Designing a minibinder against a DNA alkylation repair enzyme

The target is a DNA alkylation repair enzyme, or possibly one domain of it. Its site is mostly helical, with a short stretch of loop.

Target sequence: MALLPAIRQEADDDRNYVKKAVNWALRNIGKRNVNLNKKAIETAREVQKMDPRSAKWIAFDAIRELTSEAVQERLQKKR

Starting binder, 85 residues: NKLTSEELIEIALDKFIDDMDKLIEKFRKNPGISRKELFKEMKNIVVNFKKDIKKLPFDKDLIKAVKKILALVVSAAKITLDDSQ

The binder's first and third helices face target residues including Tyr17, Lys20, Ala21, Trp24 and Arg32. All structures and changes in binding are computed predictions, and none has been checked by measurement. Each candidate makes substitutions in the reference, the best binder so far, and is compared with it.

1. What does Asp14→Ile/Met20→Ile do to the starting binder? Predicted binding is greatly reduced. In the first helix, Ile20 still rests on target Trp24, but Ile14 cannot keep aspartate's salt bridge to target Lys20. The lost charge pair is a plausible cause.

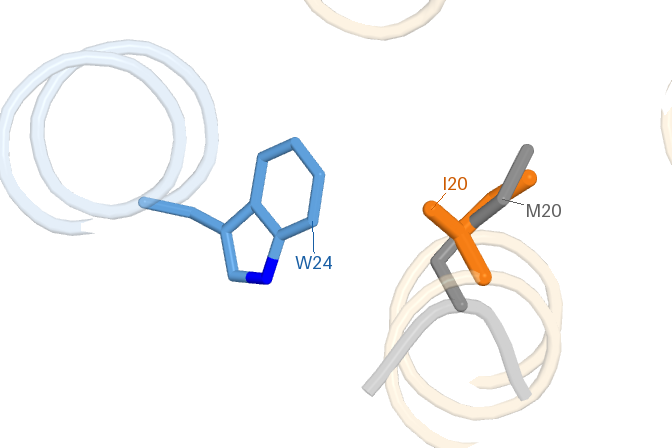
Met20→Ile beside target Trp24, with the old side chain gray, the new one orange and target residues blue. These views use one predicted model apiece and draw its polar contacts as dashes; some don't hold up in repeat predictions, and the text doesn't count them.

2. How does Leu13→Trp/Asp82→Glu fare? Predicted affinity falls sharply. Trp13 keeps leucine's contacts with target Tyr17 and Ala21, and loop position 82 keeps its backbone hydrogen bond to target Arg32. Those contacts leave the drop unexplained, though the larger ring may crowd its neighbors.

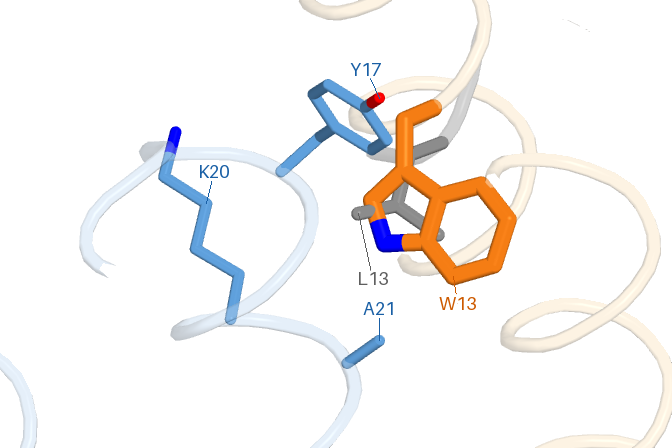
Leu13→Trp with target Tyr17, Lys20 and Ala21.

3. What follows from Glu10→Asp/Leu62→Tyr/Ala76→Arg? A large reduction in affinity is expected. Asp10 retains the salt bridge to target Lys20, and Tyr62, like leucine, only grazes target Tyr17. In the third helix, Arg76 gives up alanine's contact with target Ala25 and hydrogen-bonds to target Asn28, but brings positive charge near target Arg32, which may be costly.

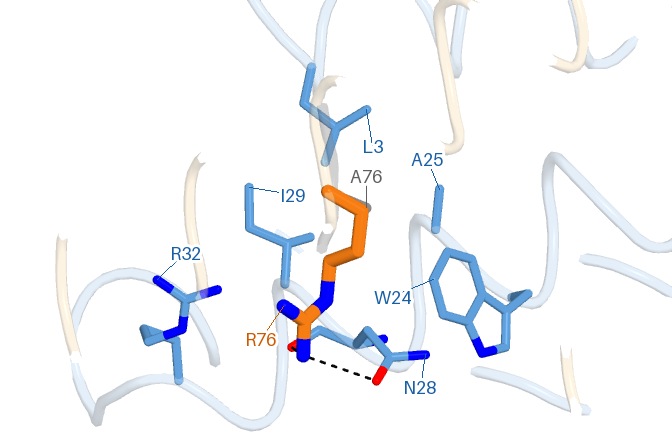
Ala76→Arg with target Trp24, Ala25, Asn28 and Arg32.

4. What is the effect of Leu62→Gln/Thr80→Asn? Predicted binding is improved, and this candidate becomes the reference. Gln62 only brushes target Arg15 and Tyr17. Where threonine made little contact, Asn80 hydrogen-bonds to the backbone of target Asn28. That bond may explain the gain, although neither substitution is tested alone.

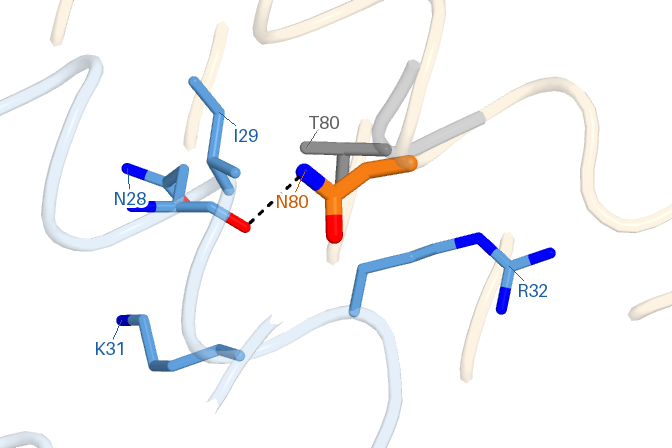
Thr80→Asn with target Asn28, Ile29, Lys31 and Arg32.

5. Does Ile69→Leu/Ser84→Asp shift the prediction? Predicted binding is essentially unchanged, so the reference stays. Leu69 covers target Tyr17, Val18 and Ala21 as its isomer did. Asp84 adds a salt bridge to target Arg32, perhaps worth little from a loop at the chain's end.

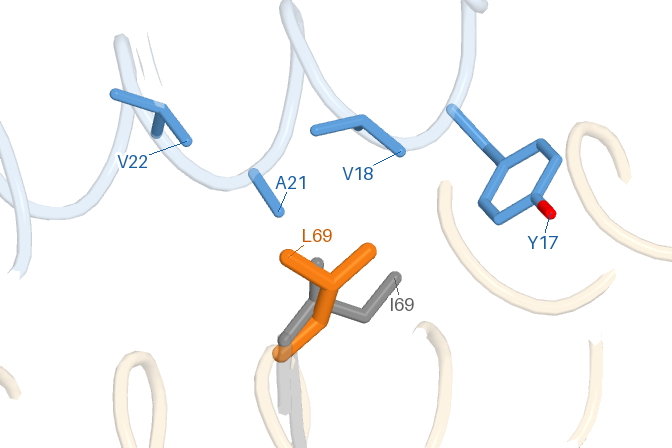
Ile69→Leu with target Tyr17, Val18, Ala21 and Val22.

6. What about Ile17→Arg/Ser75→Gly/Asp82→Glu? Expected affinity stays about level. Arg17 preserves packing against target Trp24, though its charge lies near target Lys20. Gly75 loses most of serine's contact with target Leu3, while Glu82 gains a backbone hydrogen bond to target Arg32.

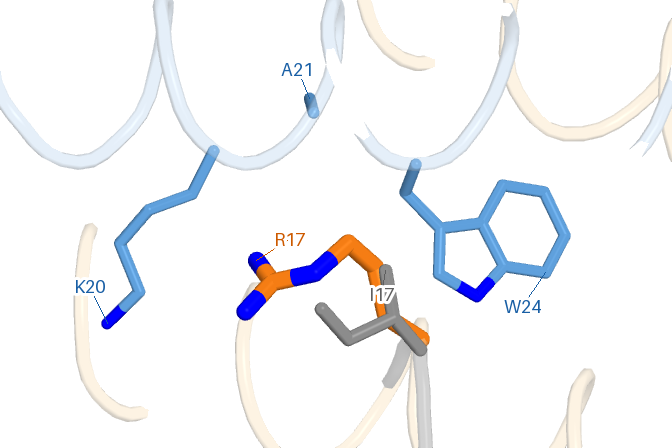
Ile17→Arg with target Lys20, Ala21 and Trp24.

7. How does Ile17→Arg/Val73→Ile compare? Predicted affinity hardly moves. Arg17 again lies against target Lys20 and Trp24. Ile73 keeps valine's contacts with target Ala21 and Trp24, suggesting room for a slightly larger branched side chain.

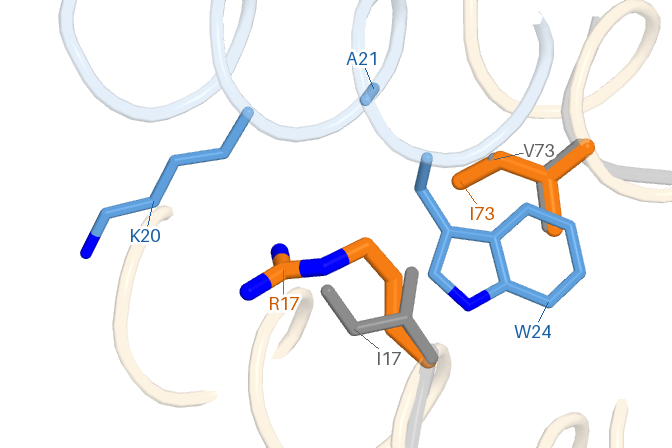
Ile17→Arg/Val73→Ile with target Lys20, Ala21 and Trp24.

8. What comes of Asp21→Ser/Ala65→Lys/Ala71→Pro? This candidate is expected to enhance affinity and becomes the reference. Ser21 keeps the hydrogen bond to target Trp24, and Pro71 makes no lasting target contact. Ala65 packed only against target Tyr17, whereas Lys65 also reaches target Arg15 and Val18 and forms salt bridges with target Glu10 and Asp13. Binder Gln62 now hydrogen-bonds to target Arg15 and Tyr17. Pairing lysine with the acidic patch probably helps despite the nearby arginine, but its share is not isolated.

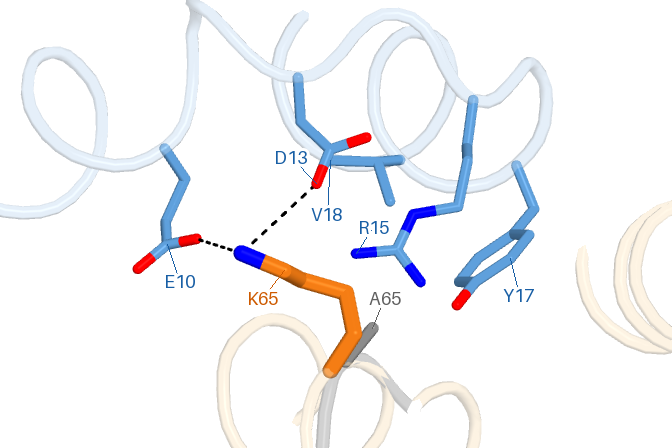
Ala65→Lys with target Glu10, Asp13, Arg15, Tyr17 and Val18.

9. Where does Leu13→Val/Ser21→Ile/Ile69→Val lead? Predicted binding drops steeply. Both valines lose contact with target Ala21, and Val13 also leaves target Lys20. Ile21 touches target Trp24 but cannot supply serine's hydrogen bond. The shorter side chains at 13 and 69 may leave the center underfilled.

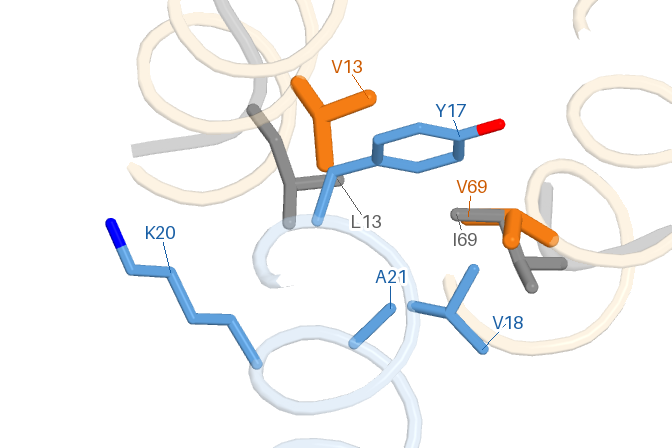
Leu13→Val/Ile69→Val with target Tyr17, Val18, Lys20 and Ala21.

10. What happens with Asp14→Asn/Lys65→Arg? Predicted affinity falls. Neutral Asn14 loses the salt bridge to target Lys20. Arg65 still pairs with target Glu10 and Asp13 but leaves target Val18, and binder Gln62 loses its hydrogen bonds. Together with candidate 1, this suggests that the charge at 14 matters.

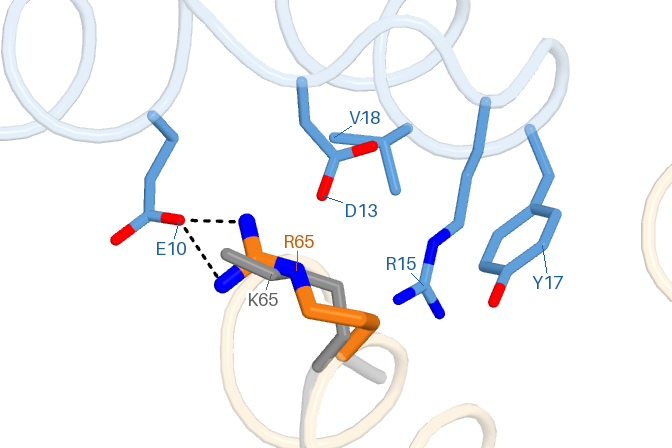
Lys65→Arg with target Glu10, Asp13, Arg15, Tyr17 and Val18.

11. How does the prediction respond to Ile17→Trp/Ser75→His? Computed binding is much reduced. The new rings still touch target Trp24 and Leu3, respectively, but the hydrogen bonds from binder positions 17 and 21 to Trp24 disappear. Binder Leu13 also loses target Lys20 and Ala21, so the added bulk may disturb the helices' fit.

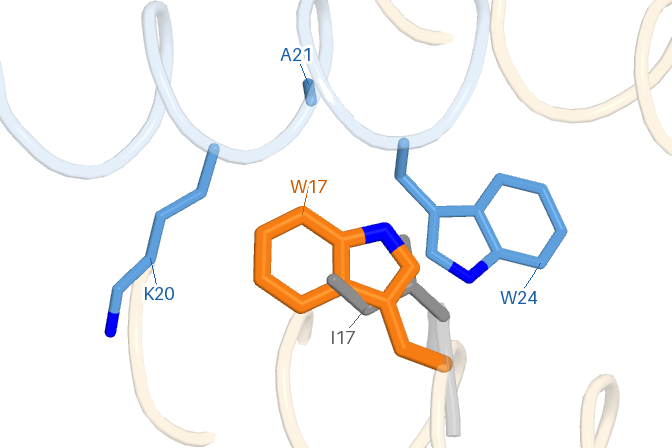
Ile17→Trp with target Lys20, Ala21 and Trp24.

12. What does Val73→Trp/Ala76→Tyr/Gln85→Trp bring? It is expected to reduce affinity greatly. Trp73 reaches target Tyr17 but loses valine's packing on target Trp24, Tyr76 trades target Ala25 and Ile29 for Asn28, and terminal Trp85 makes scant contact. Binder Glu10 loses its salt bridge to target Lys20. The rings at 73 and 76 may be too large for this close approach.

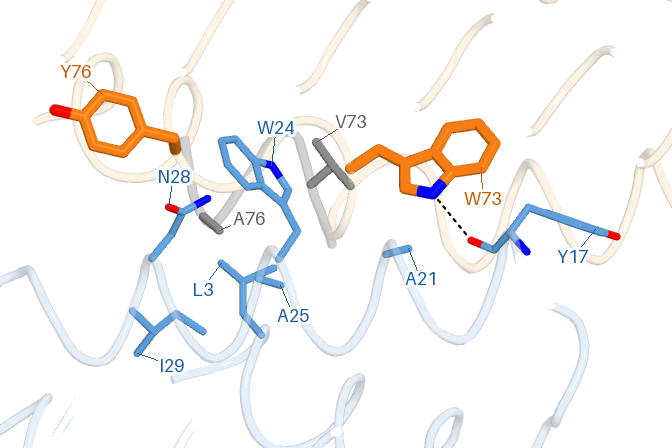
Val73→Trp/Ala76→Tyr with target Tyr17, Ala21, Trp24, Ala25, Asn28 and Ile29.

13. How does Leu13→Trp/Val73→Leu/Gln85→Pro turn out? Predicted affinity falls a long way. Leu73 preserves valine's contacts, and Pro85 gives up only a faint touch on target Arg32. Trp13 keeps target Tyr17 but loses Lys20 and Ala21. With candidates 2 and 9, this suggests that leucine's size and shape suit position 13.

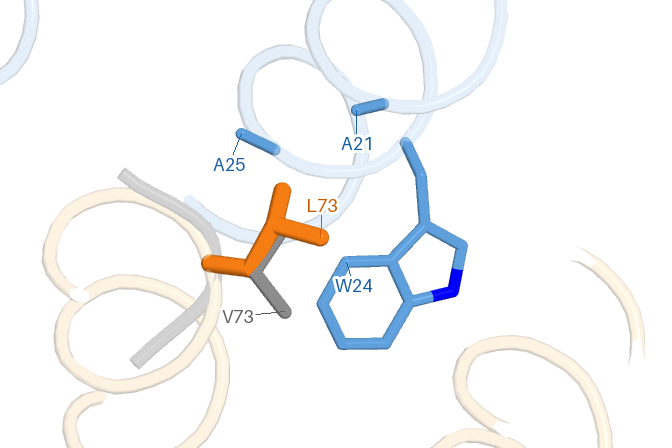
Val73→Leu with target Ala21, Trp24 and Ala25.

14. Does Arg28→Asp/Gln62→Met make a difference? Predicted binding is about the same. Arg28 sat near the like charges of target Lys31 and Arg74, while Asp28 forms a salt bridge with the latter. Met62 loses glutamine's hydrogen bonds to target Arg15 and Tyr17. The effects may cancel, or both may be small.

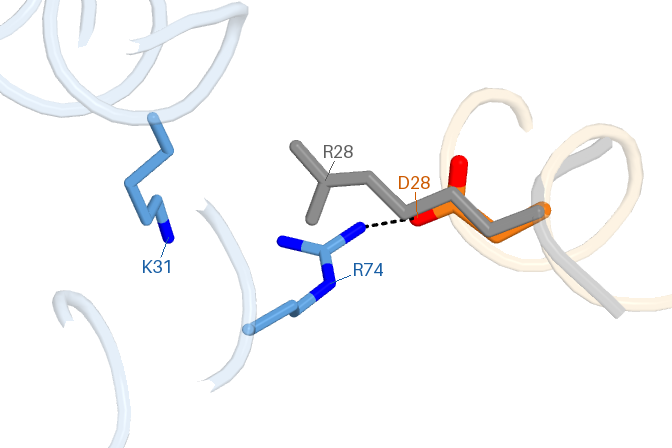
Arg28→Asp with target Lys31 and Arg74.

15. What results from Ile17→Leu/Asp82→Tyr? Little change in affinity is expected. Leu17 lies against target Trp24 as isoleucine did and adds target Lys20. Backbone hydrogen bonds from 17 to target Trp24 and from 82 to target Arg32 are lost, so neither appears essential.

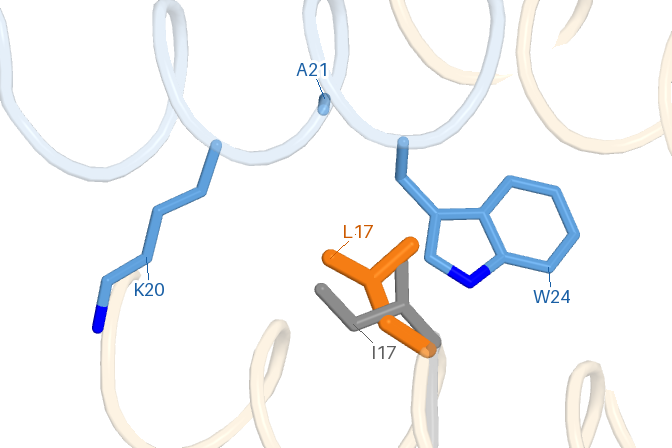
Ile17→Leu with target Lys20, Ala21 and Trp24.

16. And Ile9→Ala/Ile17→Thr? Predicted binding is effectively unchanged. Ala9 still touches target Tyr17, and Thr17 retains isoleucine's packing and backbone hydrogen bond with target Trp24. Both first-helix positions seem to accept smaller side chains.

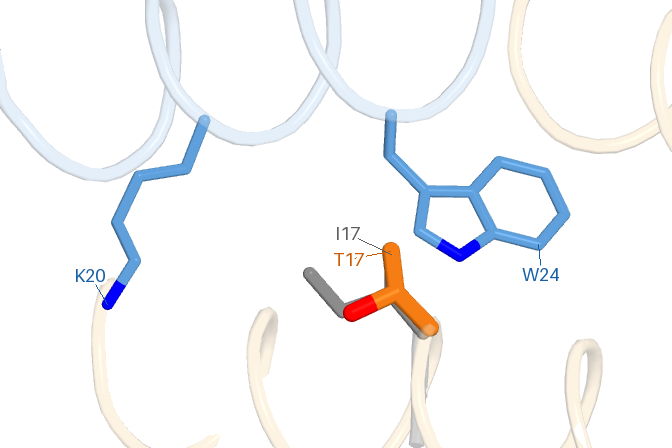
Ile17→Thr with target Lys20 and Trp24.

17. What is the outcome of Ile17→Arg/Leu72→Asp? Predicted affinity falls heavily. Arg17 makes the same contacts as in candidates 6 and 7, where it was tolerated, which points to position 72. Leucine there lay against target Ala6, Ile7 and Glu10, whereas aspartate touches only target Leu3. A carboxylate probably suits neither this nonpolar patch nor the nearby glutamate.

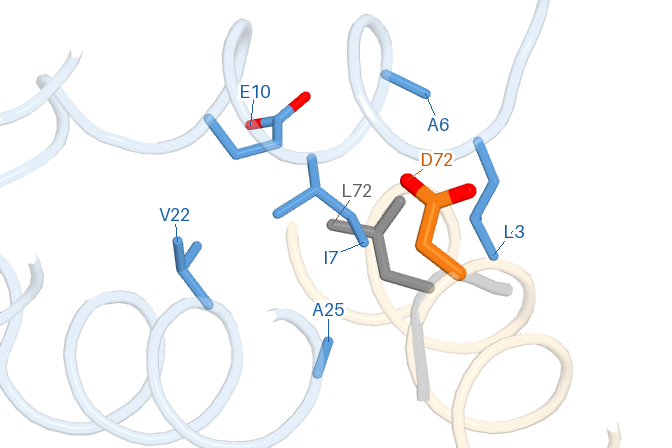
Leu72→Asp with target Leu3, Ala6, Ile7, Glu10 and Val22.

The best design overall is candidate 8, carrying Asp21→Ser/Leu62→Gln/Ala65→Lys/Ala71→Pro/Thr80→Asn. Its interface is confidently modelled, and its predicted binding is improved over the start.

Final sequence: NKLTSEELIEIALDKFIDDMSKLIEKFRKNPGISRKELFKEMKNIVVNFKKDIKKLPFDKDQIKKVKKILPLVVSAAKINLDDSQ

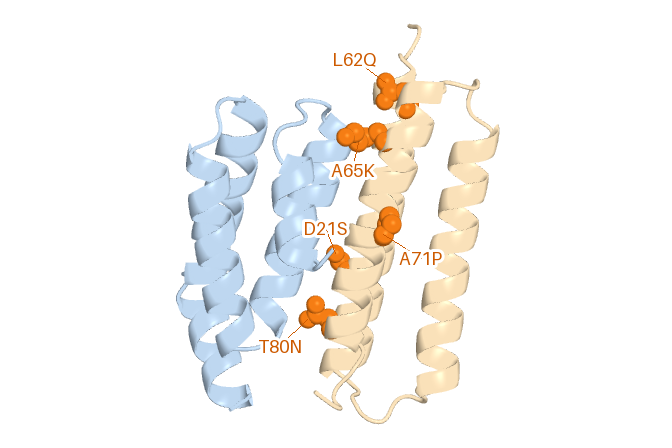
The final complex, with the target pale blue, the binder pale orange and side chains that differ from the start as orange spheres.

What does this target want from a binder? Since substitutions came in groups, preferences at single positions are inferences. The predictions favor a nonpolar center of moderate size: binder Leu13 and isoleucine or leucine at 69 over target Tyr17 and Ala21, valine or isoleucine at 73 against target Trp24, Leu72 on target Ala6 and Ile7, and a small Ala76 by target Ala25.

Around that center, they favor binder Glu10 and Asp14 beside target Lys20, Lys65 facing target Glu10 and Asp13, a hydrogen-bonding residue at 21 for target Trp24, and Asn80 at the backbone of target Asn28. Binder position 17 accepts arginine, leucine or threonine, while added salt bridges at 28 and 84 bring no clear gain. The predictions argue against tryptophan at binder positions 13, 17 or 73, bulk at 76, shortening 13 and 69 together, neutralizing 14, and placing an acid at 72.